# Side-chain replacements in a nanobody directed against a cytochrome b5 domain

The target was a cytochrome b5 heme-binding domain-containing protein from Oppiidae, possibly represented by a single domain. Its site comprised mainly helices and loops, with aromatic and aliphatic side chains among polar ones.

Target sequence: MSNNKSAKSYTIDEVAKHKTKDSLWIIISGEVFDVTKFVAKHPGGCDPIMNFAGKDATNAFVGTHSDNADKLKTQYKIGVIKKP

Starting nanobody: DVQLVESGGGLVNPGGSLRLSCAASGRIPSYYFTGWFRQAPGKEREFVVAINSDGVTLDAVSLEGRFTISRDNAKNTVYLQINSLRPEDTAVYYCASFSFYSFLLGGGGLPGSYWGQGTLVTVSS

Backbone model:
């Protein structure tokens, strides 16, 4: 019955406020991911993710297998981008 | 099979420049990033820079733009230009090819990635 719940929605401007190692969100295919915990665990190895801090990272994730996408959603997804 | 072969390492003076090459044999998926990690003695491996086939680049913020990546599609080769070299740039530089998912999900492991053998860059008097 999870498909009856509304996902939390965010504007692009709201996501853009989360662009530091203390609070870091990215957008992948219209979905919002809070990856702050990843950055906290991997401070020296996480610099690639900073390229997309508060931004759309979809092009970096094109072609990824659905199993990896499901794992990413389970760990990090917090909502979706608000549609106009 | 994919193999990555680095070249261009060596001994350089402080303030100098060096160009590293990473030639790939075999097919790398177009969404993979190819680029560079480095490991100095006694330190953890750290990310430097990477580029995908569409020209999307990833840069390590801490490196102050002294490291420039480029790609030659005809040669299936990625280049790292290192300028204003400092003694702290001394490290083994590894070419790697990886998906961004494996980077994010695997931590330091990078499952499904390809790695070169490394090329040593020494910056000294």
């Amino acid at each position: 019955m999870s498909n009856n719940k509304s996902a939390k929605s965010y504007t692009i401007d709201e996501v853009a406020k989360h662009k530091t190692k203390d609070s870091l969100w990215i957008i992948i295919s219209g979905e919002v991911f809070d990856v702050t915990k990843f950055v906290a665990k991997h401070p020296g190895g996480c610099d690639p993710i900073m390229n997309f801090a508060g931004k759309d990272a979809t092009n970096a994730f094109v072609g990824t297998h659905s199993d990896n996408a499901d794992k990413l959603k389970t760990q990090y997804k917090i909502g979706v981008i608000k549609k106009p | 099979d994919v193999q990555l072969v680095e070249s261009g390492g060596g001994l350089v003076n402080p303030g100098g420049s060096l160009r590293l090459s990473c030639a790939a044999s075999g097919r790398i998926p177009s969404y993979y990033f190819t680029g560079w990690f480095r490991q100095a003695p006694g330190k953890e491996r750290e990310f430097v820079v990477a580029i995908n086939s569409d020209g999307v680049t990833l840069d390590a913020v801490s490196l102050e733009g002294r490291f420039t990546i480029s790609r030659d599609n005809a040669k299936n080769t990625v280049y790292l230009q290192i300028n204003s070299l400092r003694p702290e740039d001394t490290a083994v530089y590894y070419c790697a090819s990886f998906s961004f998912y494996s980077f994010l999900l695997g931590g330091g492991g990078l499952p499904g990635s390809y790695w070169g053998q490394g090329t040593l860059v020494t910056v000294s008097s």

Nothing was measured experimentally; all structures and outcomes were computed. Residues were numbered sequentially along each chain, without an antibody numbering scheme.

The starting nanobody used all three complementarity-determining regions (CDRs) and framework residue Phe47, with CDR3 supplying most contacts. Each trial made replacements in the current lead, the best binder up to that point.

## 1. Positions 52, 100 and 104

Changing asparagine 52 to aspartate, phenylalanine 100 to tyrosine and leucine 104 to arginine was predicted to impair binding severely. In CDR3, Phe100 had lain against target Pro48, Ile49, Phe52, Ala60 and Phe61, and Leu104 against target Phe38, Phe61 and Leu72. A hydroxyl and a charge may have suited these nonpolar surfaces poorly, although the variant could not be placed reliably.

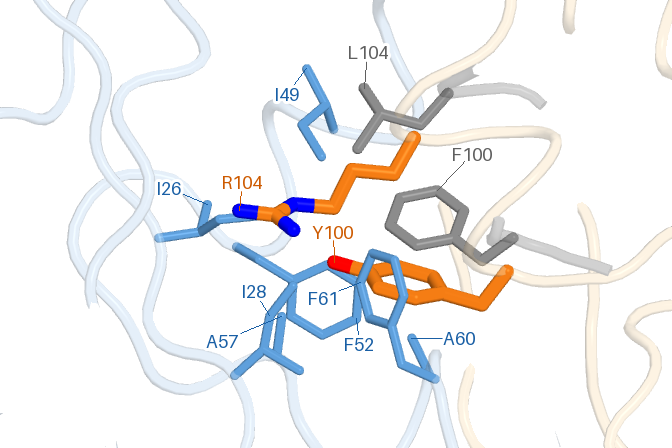
Phenylalanine 100 to tyrosine and leucine 104 to arginine, overlaid on the earlier pose near target Ile49 and Phe61, with old side chains gray, new ones orange and target residues blue. In every panel, a dashed line is a polar contact in that particular model; the text goes by what most predictions agree on, which may be fewer bonds.

## 2. Positions 57, 100 and 107

Threonine 57 to asparagine, phenylalanine 100 to glycine and glycine 107 to asparagine were together expected to reduce affinity. No dependable binding geometry emerged. Binder Thr57 and Gly107 had made only marginal contact, making loss of the Phe100 ring a plausible cause.

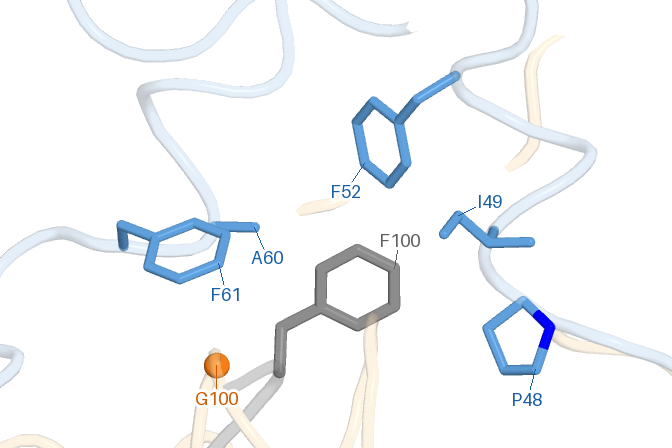
Phenylalanine 100 to glycine, beside target Pro48, Phe52 and Phe61.

## 3. Positions 33, 52 and 104

A variant combining phenylalanine 33 to valine, asparagine 52 to serine and leucine 104 to phenylalanine scored below the current lead. Its position on the target was uncertain. Valine shortened a CDR1 side chain that had met target Ala60, while a rigid ring at 104 may have fitted less readily than leucine.

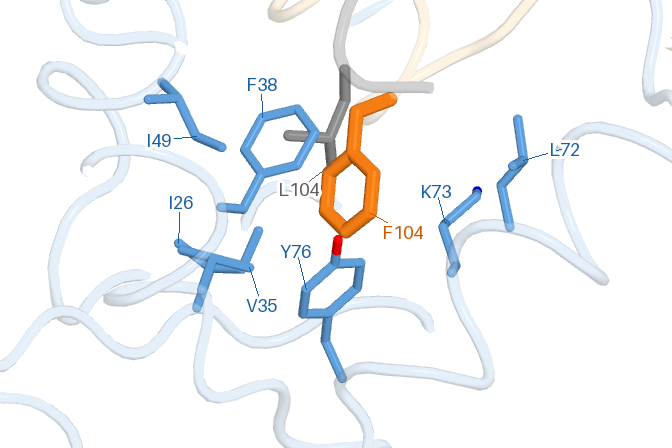
Leucine 104 to phenylalanine, among target Phe38, Leu72 and Tyr76.

## 4. Positions 58 and 101

Leucine 58 to arginine with tyrosine 101 to phenylalanine was predicted to destabilize the complex. In CDR2, Leu58 had rested on target Asn51 and Phe52, while Tyr101 in CDR3 had contacted target Phe61, Thr64, Asn68, Ala69 and Leu72. Without a reliable structure, the added charge and the missing hydroxyl both remained possible explanations.

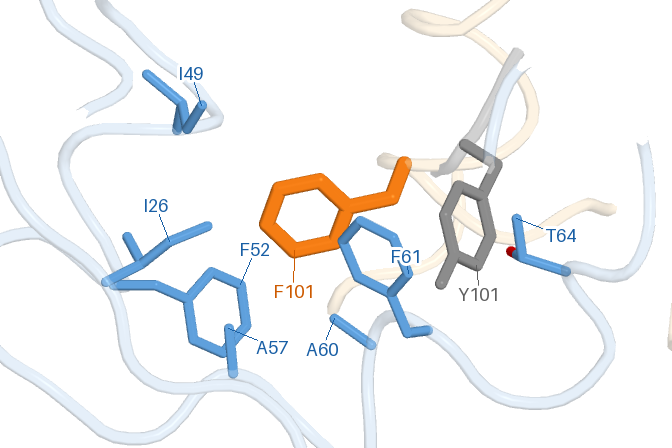
Tyrosine 101 to phenylalanine, near target Phe61 and Thr64.

## 5. Positions 56 and 113

Valine 56 to isoleucine and serine 113 to alanine left predicted affinity essentially unchanged. Binder Val56 had grazed target Phe52, whereas Ile56 made no persistent contact, and neither residue at 113 did so. Both positions appeared peripheral, and the starting design remained the current lead.

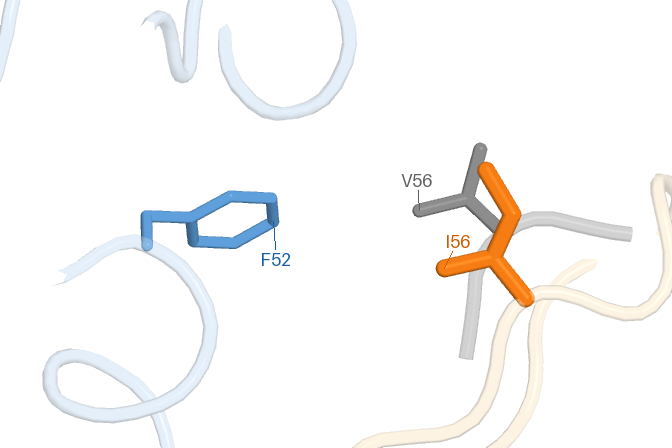
Valine 56 to isoleucine, beside target Phe52.

## 6. Positions 58 and 101

Leucine 58 to threonine and tyrosine 101 to threonine were expected to enhance affinity, and both were carried forward. Binder Thr58 kept contact with target Phe52 and hydrogen-bonded to the Pro48 backbone. Binder Thr101 gave up target Phe61 and Ala69 but formed a hydrogen bond to Thr64.

Elsewhere, binder Leu104 reached target Tyr76, and the binder's Gly108 backbone bonded to target His42. Short hydroxyl-bearing side chains may have satisfied polar partners while letting neighbours settle closer, although neither replacement was tested alone.

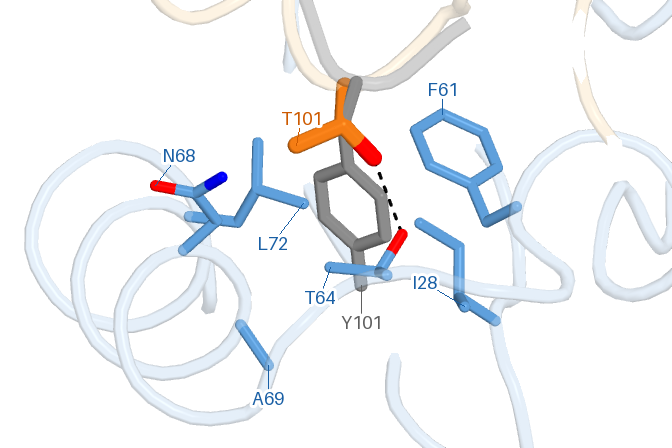
Tyrosine 101 to threonine, with target Thr64, Asn68 and Leu72.

## 7. Positions 59 and 103

With aspartate 59 to tryptophan and phenylalanine 103 to isoleucine, the nanobody was expected to be a stronger binder and became the current lead. In CDR3, Ile103 retained target Phe38 and Pro48 and added Ile49, suggesting that a branched aliphatic group fitted this patch well. Binder Trp59, like the aspartate, only brushed target Asn51. Binder Val56 gained packing against target Phe52 as Thr58 lost it, and the Gly108 hydrogen bond disappeared.

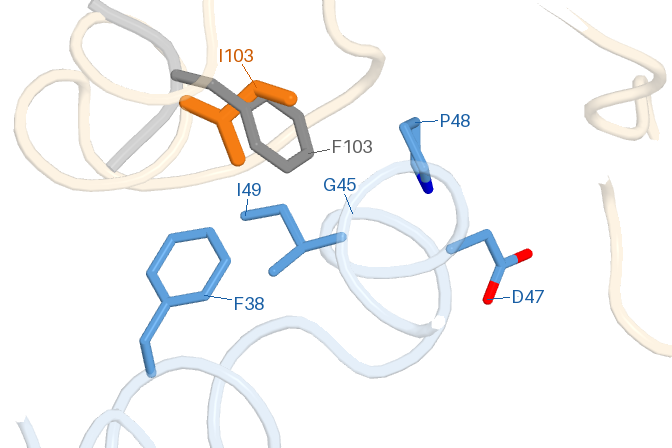
Phenylalanine 103 to isoleucine, against target Phe38, Pro48 and Ile49.

## 8. Positions 30, 101 and 104

The combination of serine 30 to threonine, threonine 101 to tyrosine and leucine 104 to methionine scored below the current lead. Binder Tyr101 recovered its broader packing but forfeited the hydrogen bond to target Thr64. Binder Met104 kept leucine's contacts except target Phe38. Either loss could have mattered, whereas binder position 30 had no lasting contact in either form.

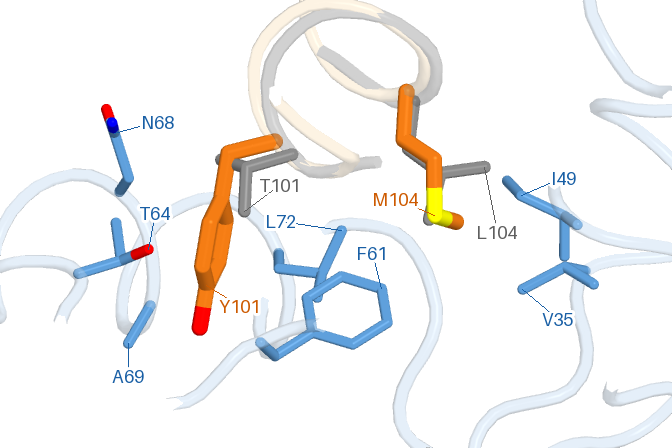
Leucine 104 to methionine and threonine 101 to tyrosine, near target Phe61, Thr64 and Leu72.

## 9. Positions 33, 56 and 58

Phenylalanine 33 to valine, valine 56 to isoleucine and threonine 58 to leucine were predicted to improve binding, and all entered the current lead. Restoring binder Leu58 exchanged the hydrogen bond to target Pro48 for packing against Phe52, Asn59 and Ala60. Binder Ile56 retained only target Asn59, and Val33 scarcely reached target Ala60.

In the framework, Phe37 now met target Pro48, while Phe47 gained contact with target Asn51 and a backbone hydrogen bond to Asp47. Since Val33 and Ile56 had appeared earlier in variants that brought no gain, the benefit probably depended on context, perhaps through a shift in how the nanobody sat.

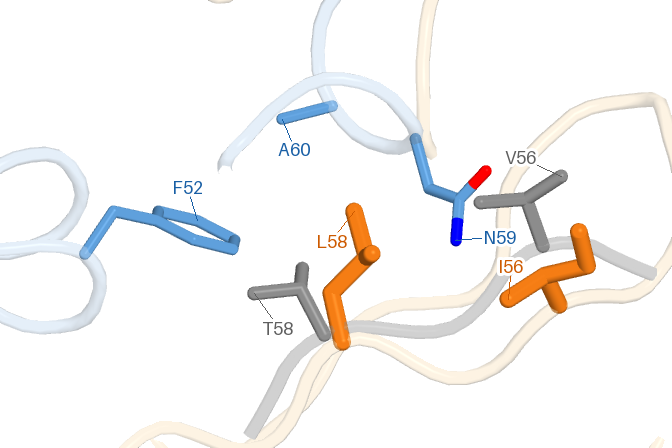
Threonine 58 to leucine and valine 56 to isoleucine, near target Phe52, Asn59 and Ala60, with the old binder overlaid on the new pose.

## 10. Positions 103 and 105

Isoleucine 103 to tryptophan and leucine 105 to glutamine were expected to reduce affinity sharply. Binder Leu105 had lain along target Asn68, Lys71 and Leu72. No credible complex emerged, but glutamine may have weakened that nonpolar contact, and tryptophan may have crowded the patch around target Pro48.

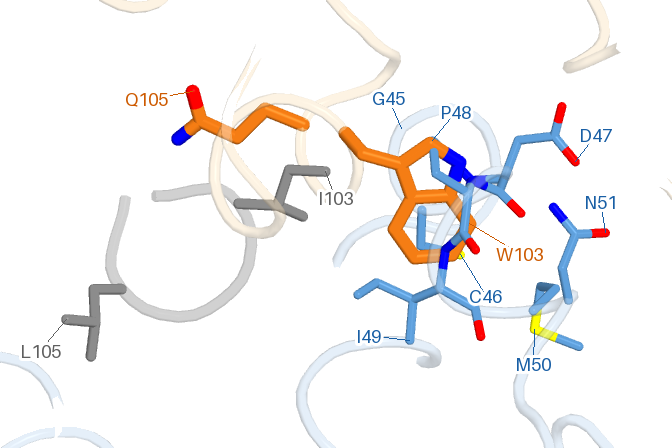
Isoleucine 103 to tryptophan and leucine 105 to glutamine, overlaid on the earlier pose, with target Asp47, Pro48 and Ile49.

## 11. Positions 31, 104 and 108

Together, tyrosine 31 to phenylalanine, leucine 104 to histidine and glycine 108 to arginine scored far below the current lead. Binder Leu104 had been surrounded by target Val35, Phe38, Ile49, Phe61, Leu72 and Tyr76, probably a poor setting for polar histidine. Arginine also added bulk near target His42, although the variant's geometry remained unresolved.

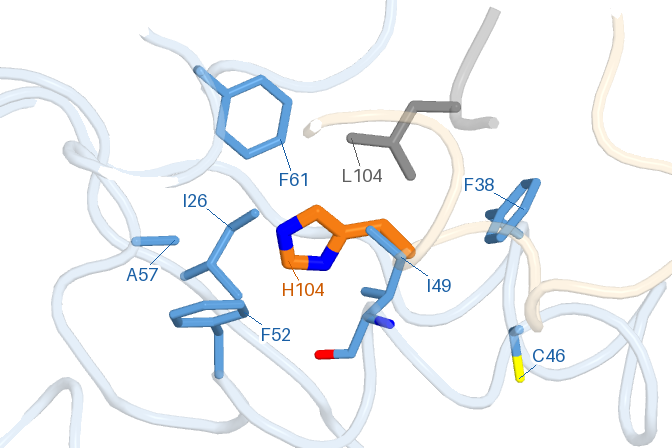
Leucine 104 to histidine, overlaid on the earlier pose among target Phe38, Ile49 and Phe61.

## 12. Positions 58 and 100

Leucine 58 to arginine and phenylalanine 100 to leucine were predicted to destabilize the complex greatly. Binder Arg58 held none of leucine's contacts, and Leu100 no longer reached target Pro48. Binder Phe47 lost its hydrogen bond and Ile103 its contact with target Ile49, suggesting a wider loosening.

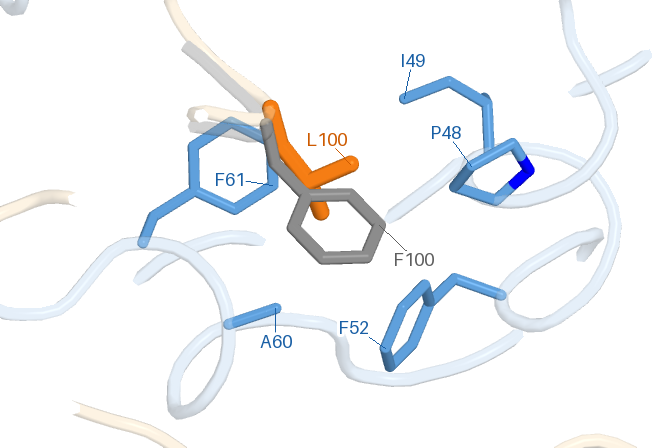
Phenylalanine 100 to leucine, beside target Pro48, Ile49 and Phe52.

## 13. Positions 33, 101 and 103

A much weaker binder was expected from valine 33 to isoleucine, threonine 101 to tyrosine and isoleucine 103 to phenylalanine. Its contacts could not be assigned with confidence. The starting design had accommodated both aromatic residues, so they may have conflicted with the arrangement adopted since.

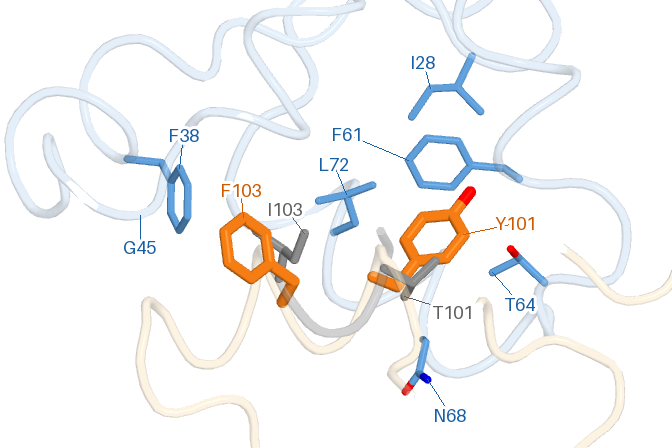
Threonine 101 to tyrosine and isoleucine 103 to phenylalanine, near target Phe38, Phe61 and Thr64.

## 14. Positions 53 and 58

Serine 53 to glutamate with leucine 58 to methionine was predicted to impair binding markedly. Binder Glu53 lost a slight contact with target Val62. Target Asn59 lost both its packing with binder residue 58 and its backbone hydrogen bond from binder Asn52, suggesting that it helped to anchor CDR2.

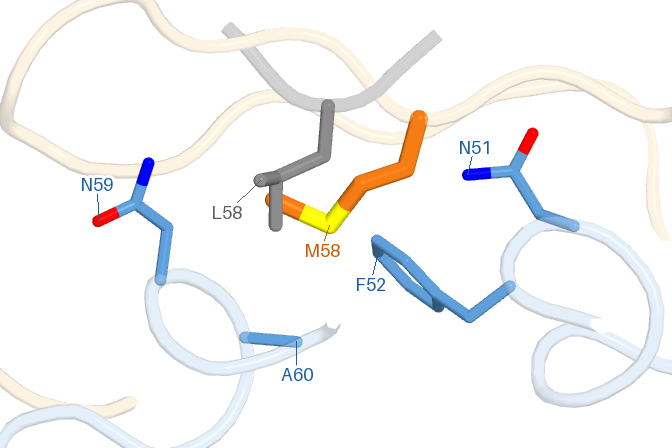
Leucine 58 to methionine, with target Phe52, Asn59 and Ala60.

## 15. Positions 58, 105 and 107

Leucine 58 to histidine, leucine 105 to phenylalanine and glycine 107 to aspartate scored far below the current lead. All three positions kept their partners, so their own contacts did not explain the result. Elsewhere, binder Ala60 gained a backbone hydrogen bond to target Asn51, but binder Asn52, Phe100 and Thr101 lost interactions with target Asn59, Ile49 and Leu72, respectively.

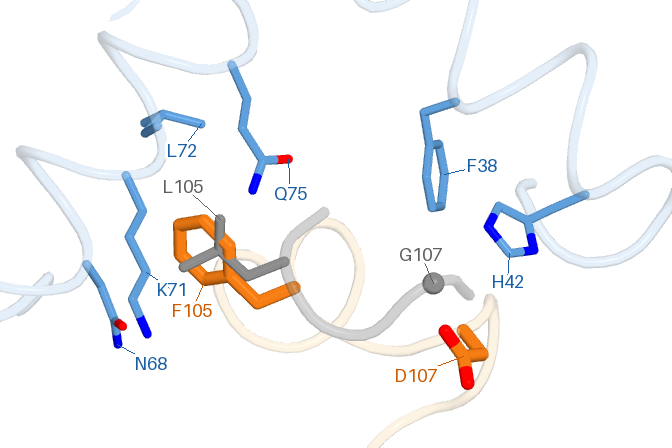
Leucine 105 to phenylalanine and glycine 107 to aspartate, near target His42, Lys71 and Leu72.

## 16. Positions 100 and 105

Phenylalanine 100 to tyrosine and leucine 105 to threonine were expected to reduce affinity greatly. No trustworthy arrangement was obtained. Both replacements introduced hydroxyls at packing positions, where shedding water may have been costly.

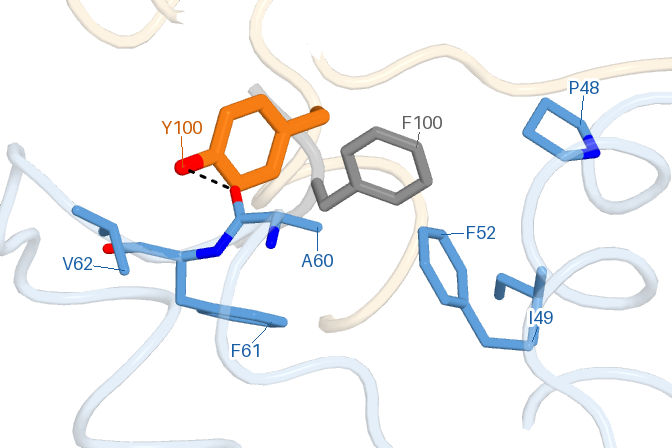
Phenylalanine 100 to tyrosine, among target Ile49, Phe52 and Phe61.

## 17. Positions 31 and 103

After tyrosine 31 to glutamine and isoleucine 103 to tyrosine, the nanobody was expected to be a far weaker binder. Its Gln31 only skimmed target Gly63, where tyrosine had packed, and its Tyr103 retained only target Pro48. Binder Phe47, Phe100 and Leu104 also lost interactions, consistent with a disturbed fit.

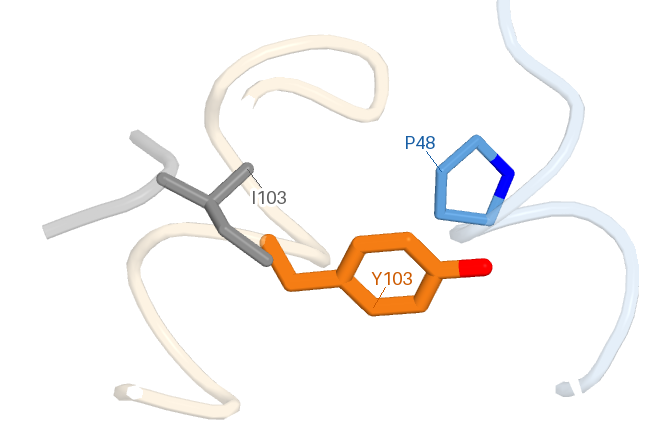
Isoleucine 103 to tyrosine, beside target Pro48, with the old binder overlaid on the new pose.

## The final design and the target's preferences

The design from trial 9 was best overall and scored far above the start. It carried Val33, Ile56, Trp59, Thr101 and Ile103, with the original Leu58 restored.

Final nanobody: DVQLVESGGGLVNPGGSLRLSCAASGRIPSYYVTGWFRQAPGKEREFVVAINSDGITLWAVSLEGRFTISRDNAKNTVYLQINSLRPEDTAVYYCASFSFTSILLGGGGLPGSYWGQGTLVTVSS

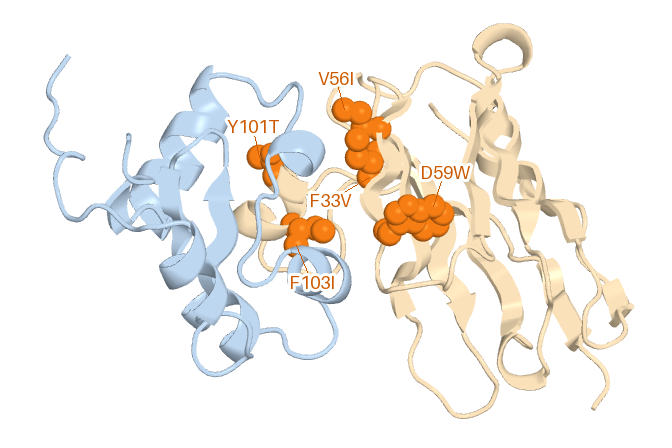
The final complex, with the target pale blue, the binder pale orange and side chains differing from the start as orange spheres.

Because replacements always came in groups, individual preferences remained inferences. The predictions favored a largely hydrophobic CDR3: phenylalanine at 100 against target Phe52 and Phe61, isoleucine at 103 beside target Pro48 and Ile49, and leucines at 104 and 105 around target Leu72. At 101 they favored a small threonine, hydrogen-bonded to target Thr64. Support came from binder Leu58 and Asn52 at target Asn59, binder Tyr31 at target Gly63, and the framework around target Pro48.

The predictions disfavored combinations that put polar or charged groups at binder positions 100, 104 or 105, shrank 100, placed aromatic rings at 101 or 103, or introduced arginine, histidine or methionine at 58.